The target is an addiction module antitoxin from Cyanophyceae, possibly a single domain of it.

Target sequence: MVEIRFTEPFRKRIKKLAKRYRSIQKDIAPIIKQLQEGILIGEQITDIKATVFKVRAKNSDIPSGKSGGYRLIYQVISPTLILLLVIYAKSDQITISSTEIKRLIQETFNQ

Starting nanobody, numbered sequentially along the chain: QVQLVESGGGLVQAGGSLRLSCAASGSTFSINSMGWYRQAPGKQRDFLAVIFKSGRALYADSVKGRFTISRDNAKNTAYLQMNSLKVEDTAVYYCAADTIADLLGEYWGQGTQVTVSS

Folding the sequences together gives this model.
């Protein structure tokens, strides 16, 4: 079982998104479950020294026929520990820079 | 629902030690992690440490080596041992817990004051 750390930047972002997208918890829960099982879903971001992935999640609150959804960024600290760094809606933010991801990693402390 | 009660704060001289306790009650089975934060007047709340049911702990760089988080699963209680205290450690210390079942929910204690005098 992989332990999941919900970082403060992640919590602030998901709470803000929940005000606009009421189904976000249901949409994200499957991703959290897979990560707890050790399944490293998504694509690795290779221009960052740390082991970081970006995964896409469905946004059930977006009108039919509109592309998008959420992007969740997570860091693998060890085989048994994952940090959730940030989440954003594609409709609000096209992408997140490597500089911002590096900043979030620096605010998260490895053991 | 989870309720958290902090204890153990107080006045201590620089270089001294304090042990904070955070007792959890209610639906404690659902707790993913327990952690400690602090907030000095006029500053943002700072993360200090977090501990999982497994006993695995993570620390902020600013307190690594001086602070130790631990837990007693039978008592549903987390502890923060604070050694080599500095005046800069003066703050209200908060216990927090989260759950995976409610990604939007955080549970916080009311805080306990720690004052470090020179």
């Amino acid at each position: 079982m992989v332990e999941i750390r919900f970082t403060e930047p992640f919590r602030k972002r998901i709470k803000k998104l929940a005000k606009r997208y009421r189904s976000i918890q249901k949409d994200i829960a499957p991703i959290i479950k897979q990560l707890q099982e050790g399944i490293l879903i998504g694509e690795q971001i290779t221009d960052i020294k740390a082991t970081v992935f970006k995964v896409r999640a469905k946004n059930s609150d977006i009108p039919s026929g509109k592309s998008g959804g959420y992007r969740l960024i997570y860091q693998v600290i060890s085989p048994t520990l994952i940090l959730l760094l940030v989440i954003y809606a594609k409709s609000d933010q096209i992408t997140i820079s490597s500089t911002e991801i590096k900043r979030l990693i620096q605010e998260t402390f490895n053991q | 629902q989870v309720q958290l009660v902090e204890s153990g704060g107080g006045l201590v001289q620089a270089g001294g030690s304090l042990r904070l306790s955070c007792a959890a009650s209610g639906s404690t089975f659902s707790i993913n992690s327990m952690g400690w934060y602090r907030q000095a007047p006029g500053k943002q709340r700072d993360f200090l440490a977090v501990i999982f049911k497994s006993g695995r702990a993570l620390y902020a760089d600013s307190v690594k080596g001086r602070f130790t988080i631990s837990r007693d699963n039978a008592k549903n209680t987390a502890y923060l041992q604070m050694n080599s205290l500095k005046v800069e450690d003066t703050a209200v210390y908060y216990c927090a817990a989260d759950t995976i079942a409610d990604l939007l929910g955080e549970y916080w204690g009311q805080g306990t004051q720690v004052t470090v005098s020179s």

All structures and binding outcomes here are computed rather than measured.

The first step combines N32D in CDR1 with L103I in CDR3. On this prediction, the pair would make binding no different. Binder Asp32 loses the hydrogen bond that asparagine makes to the backbone of target Ile4. Binder Ile103 keeps the target's Phe6 and Gln25 but lets go of its Arg11, Ile14, Ile28 and Ile32. These losses do not explain the even result, and the starting sequence remains the working design.

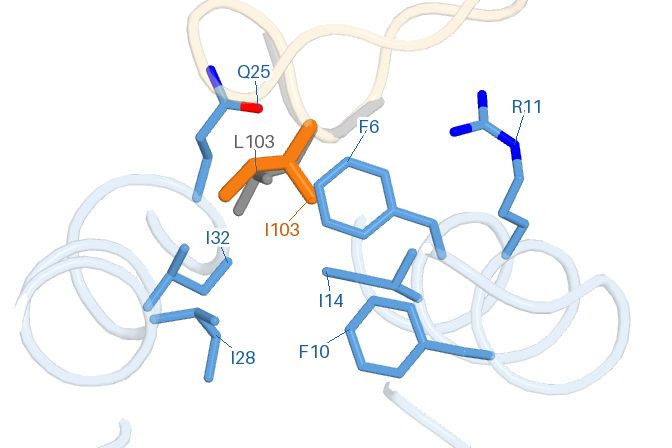
L103I near target Phe6, Ile14 and Gln25, with the old side chain gray, the new one orange and target residues blue. Each close-up shows one of several predicted models, with close polar atoms joined by dashes; only those that persist from model to model count as bonds in the text.

Scoring of E106M, in CDR3, places it level with the working design. Methionine still rests against target Arg11 but gives up glutamate's salt bridges to target Arg11 and Lys15. Those bridges may contribute little overall, as is common for charges that water can solvate. Glu106 stays in the binder.

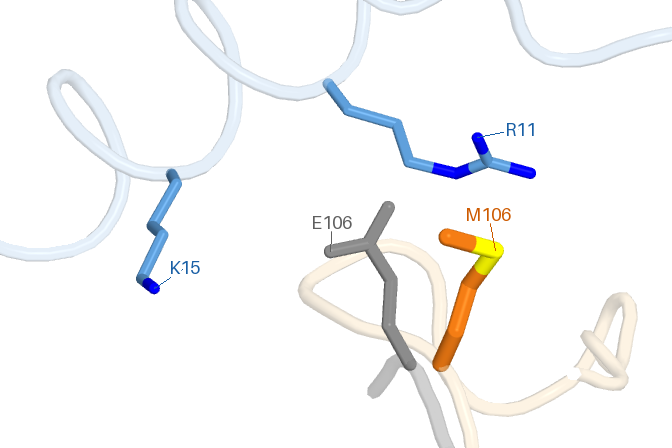
E106M beside target Arg11 and Lys15.

As for F52E, in CDR2, the binder ends up with far worse predicted binding. The original phenylalanine lies across target Glu3, Ile4, Arg5 and Leu81. The variant has no reliable pose, but glutamate would plausibly remove that broad nonpolar contact and bring a like charge near target Glu3.

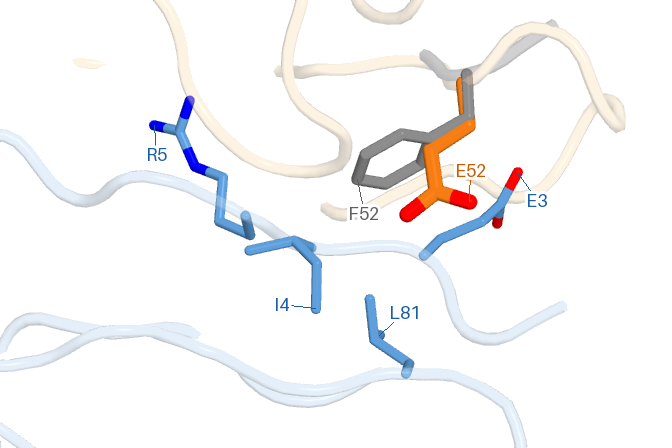
F52E overlaid on the earlier pose, with target Glu3, Ile4, Arg5 and Leu81.

The computed outcome for F52Y, compared with the working design, is a large loss. Again the binder cannot be placed with confidence. Tyrosine adds only a hydroxyl, so aromatic character alone is not enough; the site may lack room or a partner for that group.

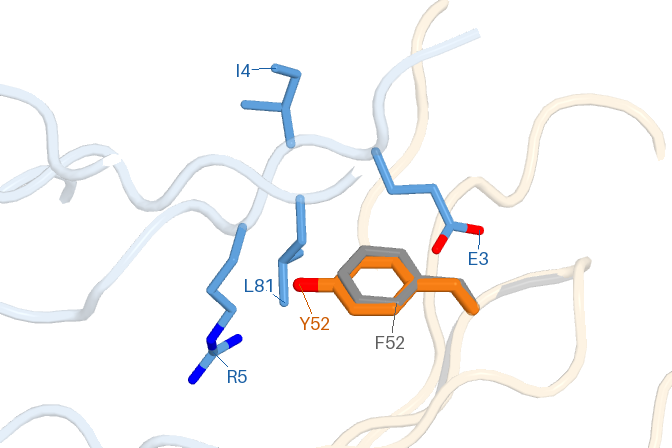
F52Y overlaid on the earlier pose, with target Glu3, Ile4, Arg5 and Leu81.

The F52N mutant is classed as strongly affinity-reducing in the prediction. It too lacks a dependable pose. Charged, hydroxylated and small polar replacements all fare badly, which suggests that this patch of the target suits phenylalanine's particular size and nonpolar ring.

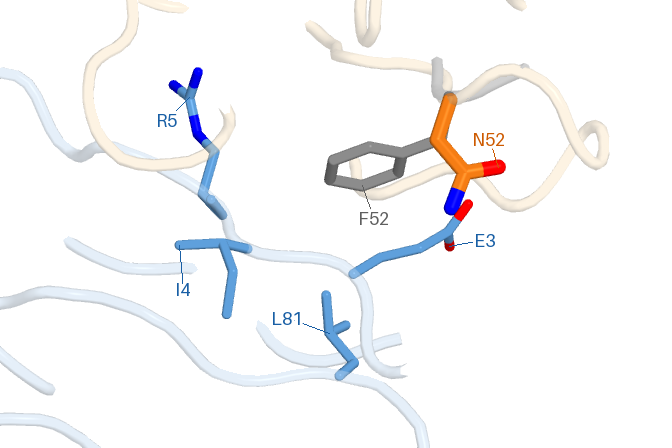
F52N overlaid on the earlier pose, with target Glu3, Ile4, Arg5 and Leu81.

Next comes the CDR2 variant R56T with L58F, whose predicted binding is weaker than the working design's. Binder Arg56 hydrogen-bonds to target Ser78 and Thr80 and leans on target Leu81, whereas threonine makes no lasting contact. Binder Phe58 meets target Leu81 just as leucine does. The lost bonds are a plausible cause, but the two substitutions cannot be separated.

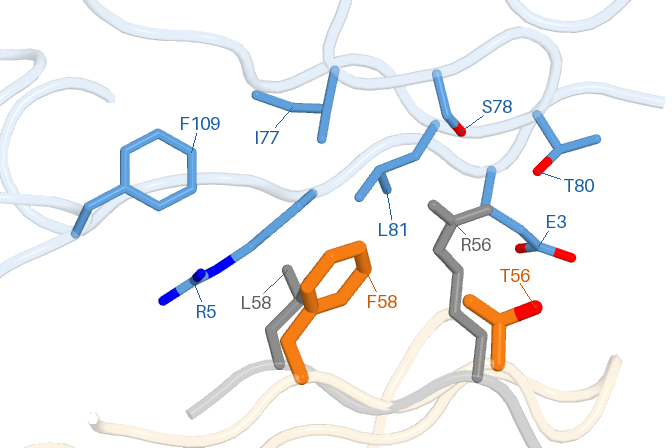
R56T and L58F near target Ser78, Thr80 and Leu81.

On this prediction, R56K would make binding weaker. Lysine keeps the positive charge, the contact with target Leu81 and hydrogen bonding to target Thr80, but drops target Ser78. Its single amino group may be less able than arginine's forked tip to bridge two partners.

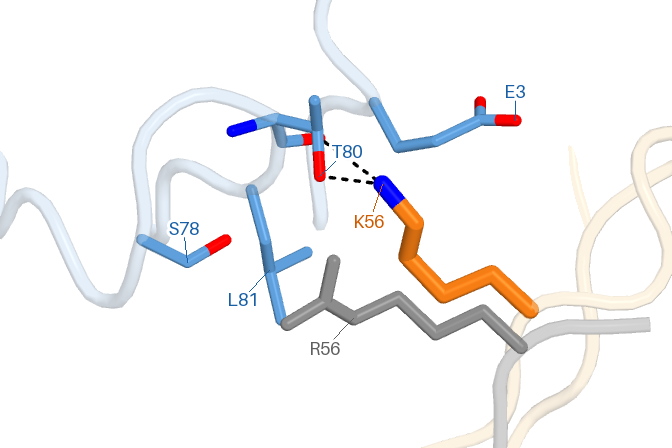
R56K among target Glu3, Ser78, Thr80 and Leu81.

Scoring of D98E with D102L, both in CDR3, places the variant far below the working design. Originally, binder Asp98 forms a salt bridge with target Arg11, while binder Asp102 only grazes target Gln25. With no trustworthy new pose, neither the longer acid nor the added hydrophobic side chain can be singled out.

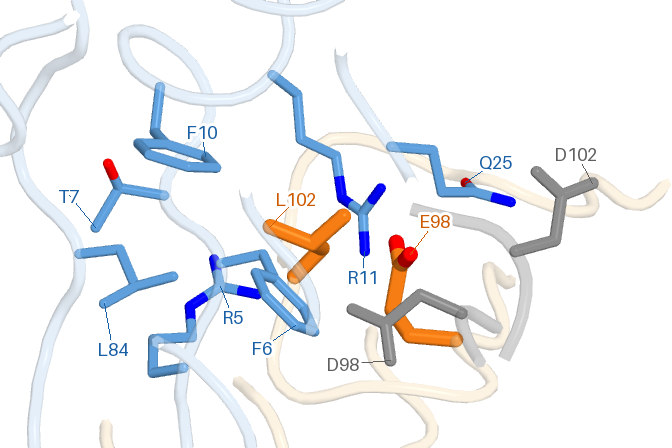
D98E and D102L overlaid on the earlier pose, near target Arg11 and Gln25.

As for S54Y, in CDR2, the modelled binder ends up binding far worse. Serine's small hydroxyl hydrogen-bonds to target Glu3. The variant has no confident placement, though a bulky ring could well disrupt this close polar contact.

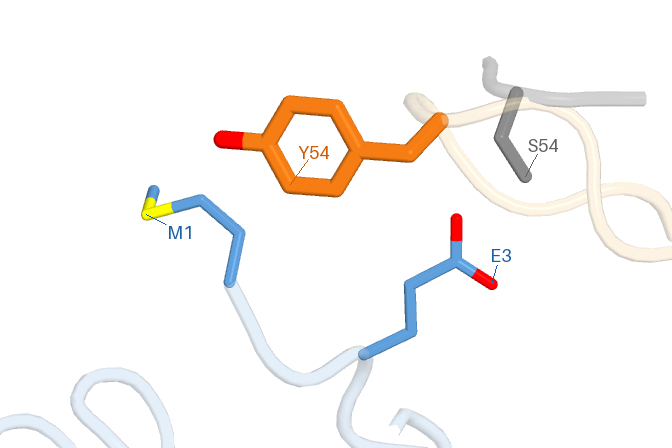
S54Y beside target Met1 and Glu3.

The predicted outcome for R56N, relative to the working design, is a gain. Asparagine gives up target Ser78 and Leu81 but hydrogen-bonds to both target Glu3 and Thr80. Backbone hydrogen bonds also appear from binder Ser54 to target Glu3 and between binder Asp61 and target Phe109. The short amide, both donor and acceptor, may help seat CDR2 against the target's strand. R56N enters the working design.

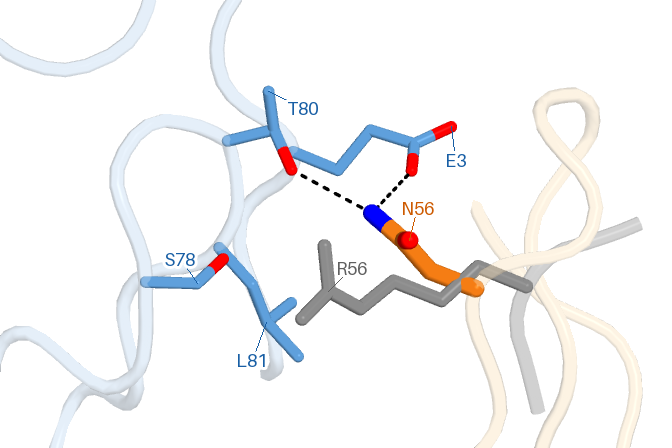
R56N among target Glu3, Ser78, Thr80 and Leu81.

For N56Y, the computed classification is strongly affinity-reducing. Tyrosine trades the bonds to target Glu3 and Thr80 for packing against target Leu81, and binder Asp61 loses its backbone bond. Nonpolar contact seems a poor replacement for the polar links here.

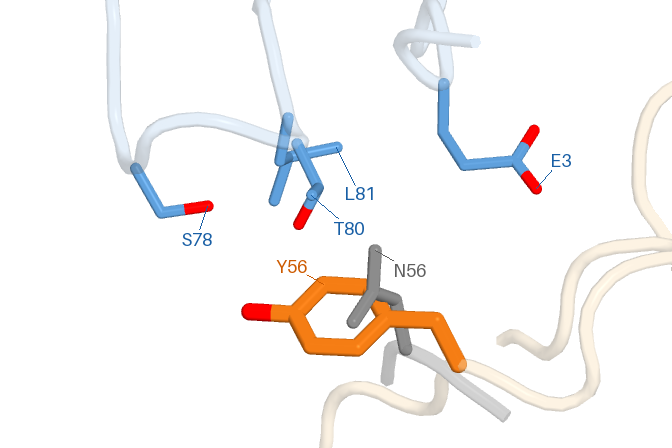
N56Y among target Glu3, Ser78, Thr80 and Leu81.

The V50E variant, altered in CDR2, is predicted to bind far more weakly than the working design. Glutamate retains valine's packing against target Arg5 and adds a salt bridge to it, so the contacts do not account for the loss. One possibility is that stripping water from a carboxylate here costs more than the bridge repays.

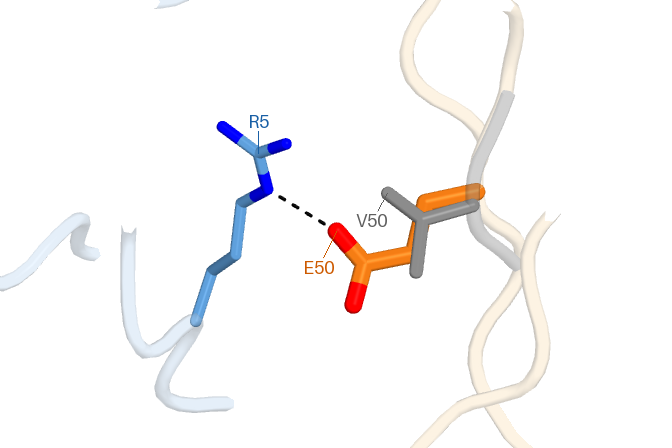
V50E beside target Arg5.

On this prediction, S54Q together with L104Y would make binding weaker. Binder Gln54 packs against target Met1 and Glu3 and keeps the backbone bond to the latter, but loses serine's side-chain bond. In CDR3, Tyr104 leaves leucine's contacts with target Lys15 and Ala18 and turns toward target Phe6 and Phe10. Either change could be responsible.

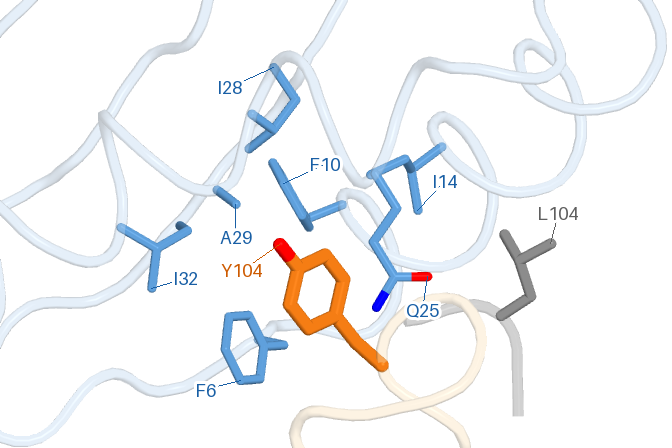
L104Y, with the old binder overlaid on the new pose, near target Phe6, Phe10, Ile14 and Gln25.

Scoring of L103I, now on its own, places it above the working design. In this background, leucine packs against target Phe6 and Ile14. Isoleucine extends that packing to target Gln25 and Ile28, and its backbone bonds to target Arg11 as well as Gln25. Its branched shape seems to fit this largely hydrophobic patch better here. The first step differs in carrying Asp32 and Arg56, either of which might mask the benefit. L103I is carried forward.

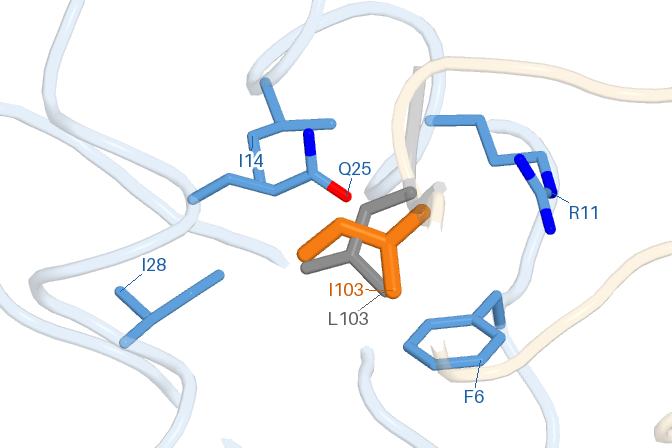
L103I among target Phe6, Arg11, Ile14, Gln25 and Ile28.

As for N56F, the binder is expected to end up binding far worse. Like tyrosine, phenylalanine touches target Leu81 but forfeits the hydrogen bonds to target Glu3 and Thr80. The backbone bonds from binder Ser54 and Asp61 also vanish, reinforcing the inference that the amide supports a wider polar network.

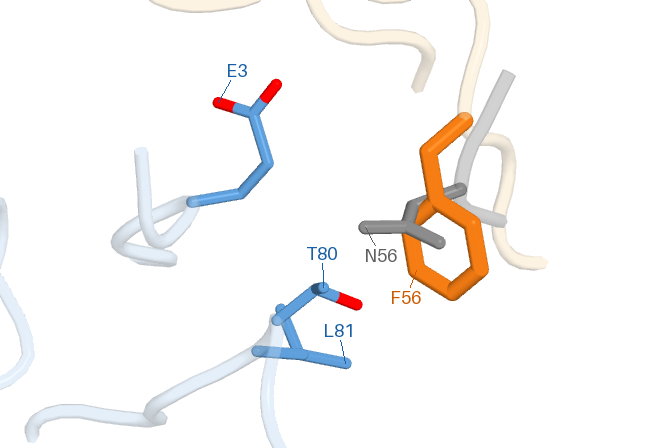
N56F beside target Glu3, Thr80 and Leu81.

The computed outcome for D98I with L104P, set against the working design, is a large loss. No reliable pose emerges. Isoleucine cannot form aspartate's salt bridge to target Arg11. Proline may distort CDR3 where leucine packs against target Ile14, Lys15, Ala18 and Gln25. Their individual costs are unknown.

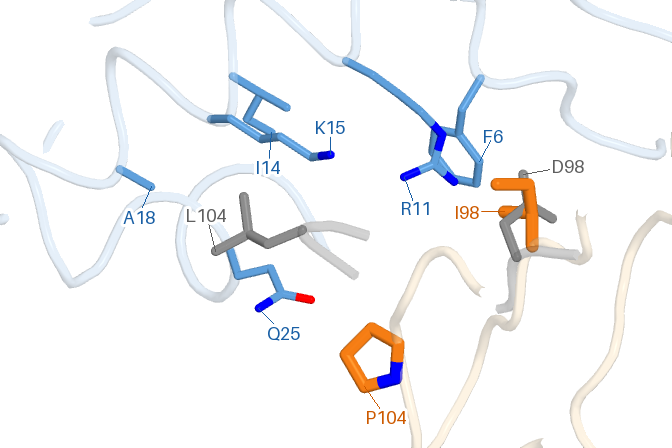
D98I and L104P overlaid on the earlier pose, near target Arg11, Ile14, Lys15 and Ala18.

The double mutant D102N with G105K, in CDR3, is classed as affinity-enhancing by the prediction. Binder Asn102 hydrogen-bonds to target Gln25, which aspartate only brushes. Binder Lys105, like glycine, hardly meets target Arg11. New packing appears between binder Ile103 and target Ile32, and between binder Asn56 and target Leu81. The amide bond is the more visible explanation, but neither substitution is tested alone. Both join the working design.

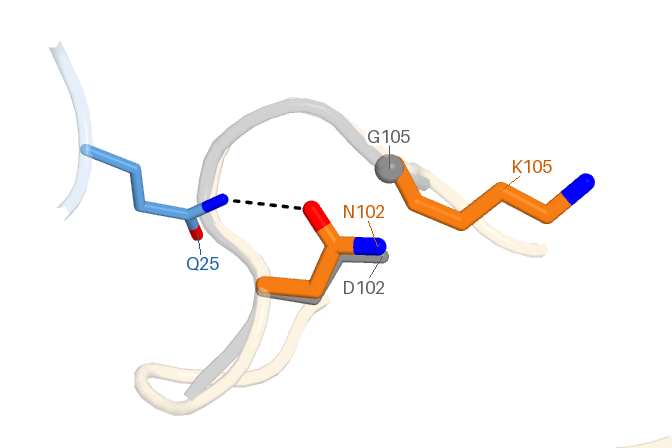
D102N and G105K, shown with target Gln25.

The N56H variant is predicted to bind more weakly than the working design. Histidine only skims target Ser78, Thr80 and Leu81, losing asparagine's bonds to target Glu3 and Thr80. Although polar, its ring apparently cannot reproduce the amide's geometry.

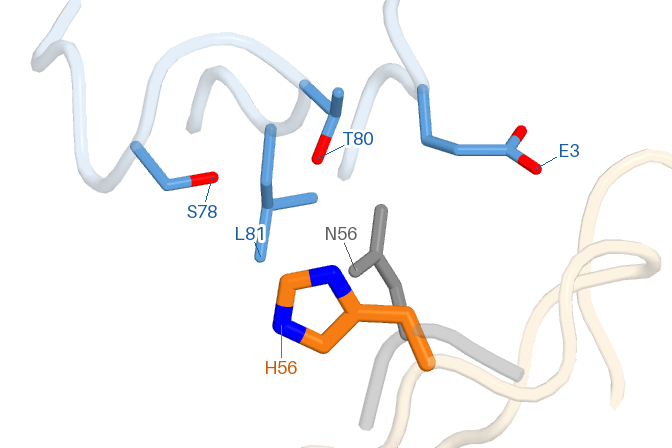
N56H among target Glu3, Ser78, Thr80 and Leu81.

On this prediction, N32V would make binding far weaker. Valine's side chain cannot hydrogen-bond to the backbone of target Ile4 and makes only glancing contact with target Phe6. Aspartate also loses that bond in the first step, with no net penalty alongside L103I, so the bond may not be the whole explanation. Asn32 is retained in the binder.

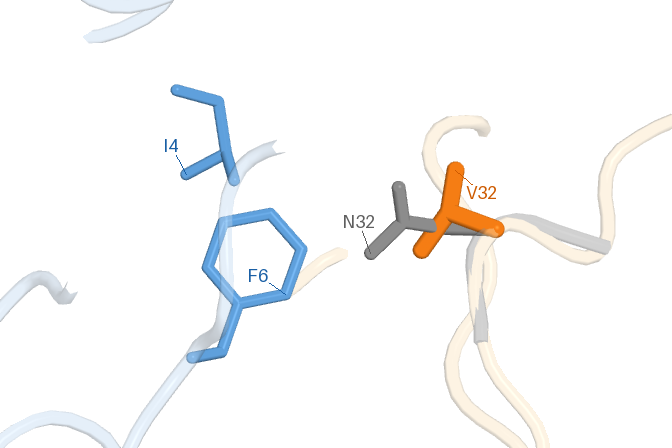
N32V beside target Ile4 and Phe6.

The best design overall carries R56N, D102N, L103I and G105K. It has a confidently modelled interface and is predicted to bind far better than the starting nanobody.

Final sequence: QVQLVESGGGLVQAGGSLRLSCAASGSTFSINSMGWYRQAPGKQRDFLAVIFKSGNALYADSVKGRFTISRDNAKNTAYLQMNSLKVEDTAVYYCAADTIANILKEYWGQGTQVTVSS

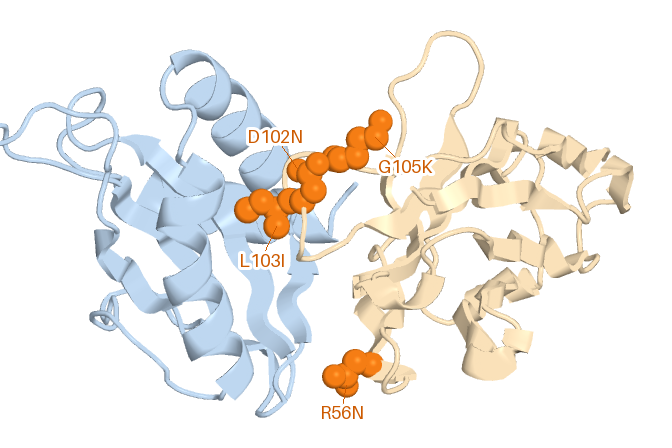
The final complex, with the target pale blue, the binder pale orange and side chains that differ from the start as orange spheres.

The predictions favor a binder that grips two regions of this target. Along the target strand from Glu3 to Arg5, they favor phenylalanine at binder position 52, valine at 50, a small hydrogen-bonding serine at 54 and asparagine at 32. At binder position 56, they favor a compact amide linking target Glu3 and Thr80. On the target's helical surface, they favor isoleucine at binder position 103, against target Phe6, Ile14 and Ile32, with leucine beside it at 104. Binder Asp98 facing target Arg11, and Asn102 facing target Gln25 with Lys105 nearby, are also preferred, though the evidence comes only from paired substitutions.

The predictions disfavor rings at binder positions 54 and 56, polar replacements at 52, valine at 32 and glutamate at 50. Binder Glu106 appears replaceable by methionine. Overall, close fit and well-placed neutral hydrogen bonds are expected to serve better than added bulk or an extra salt bridge.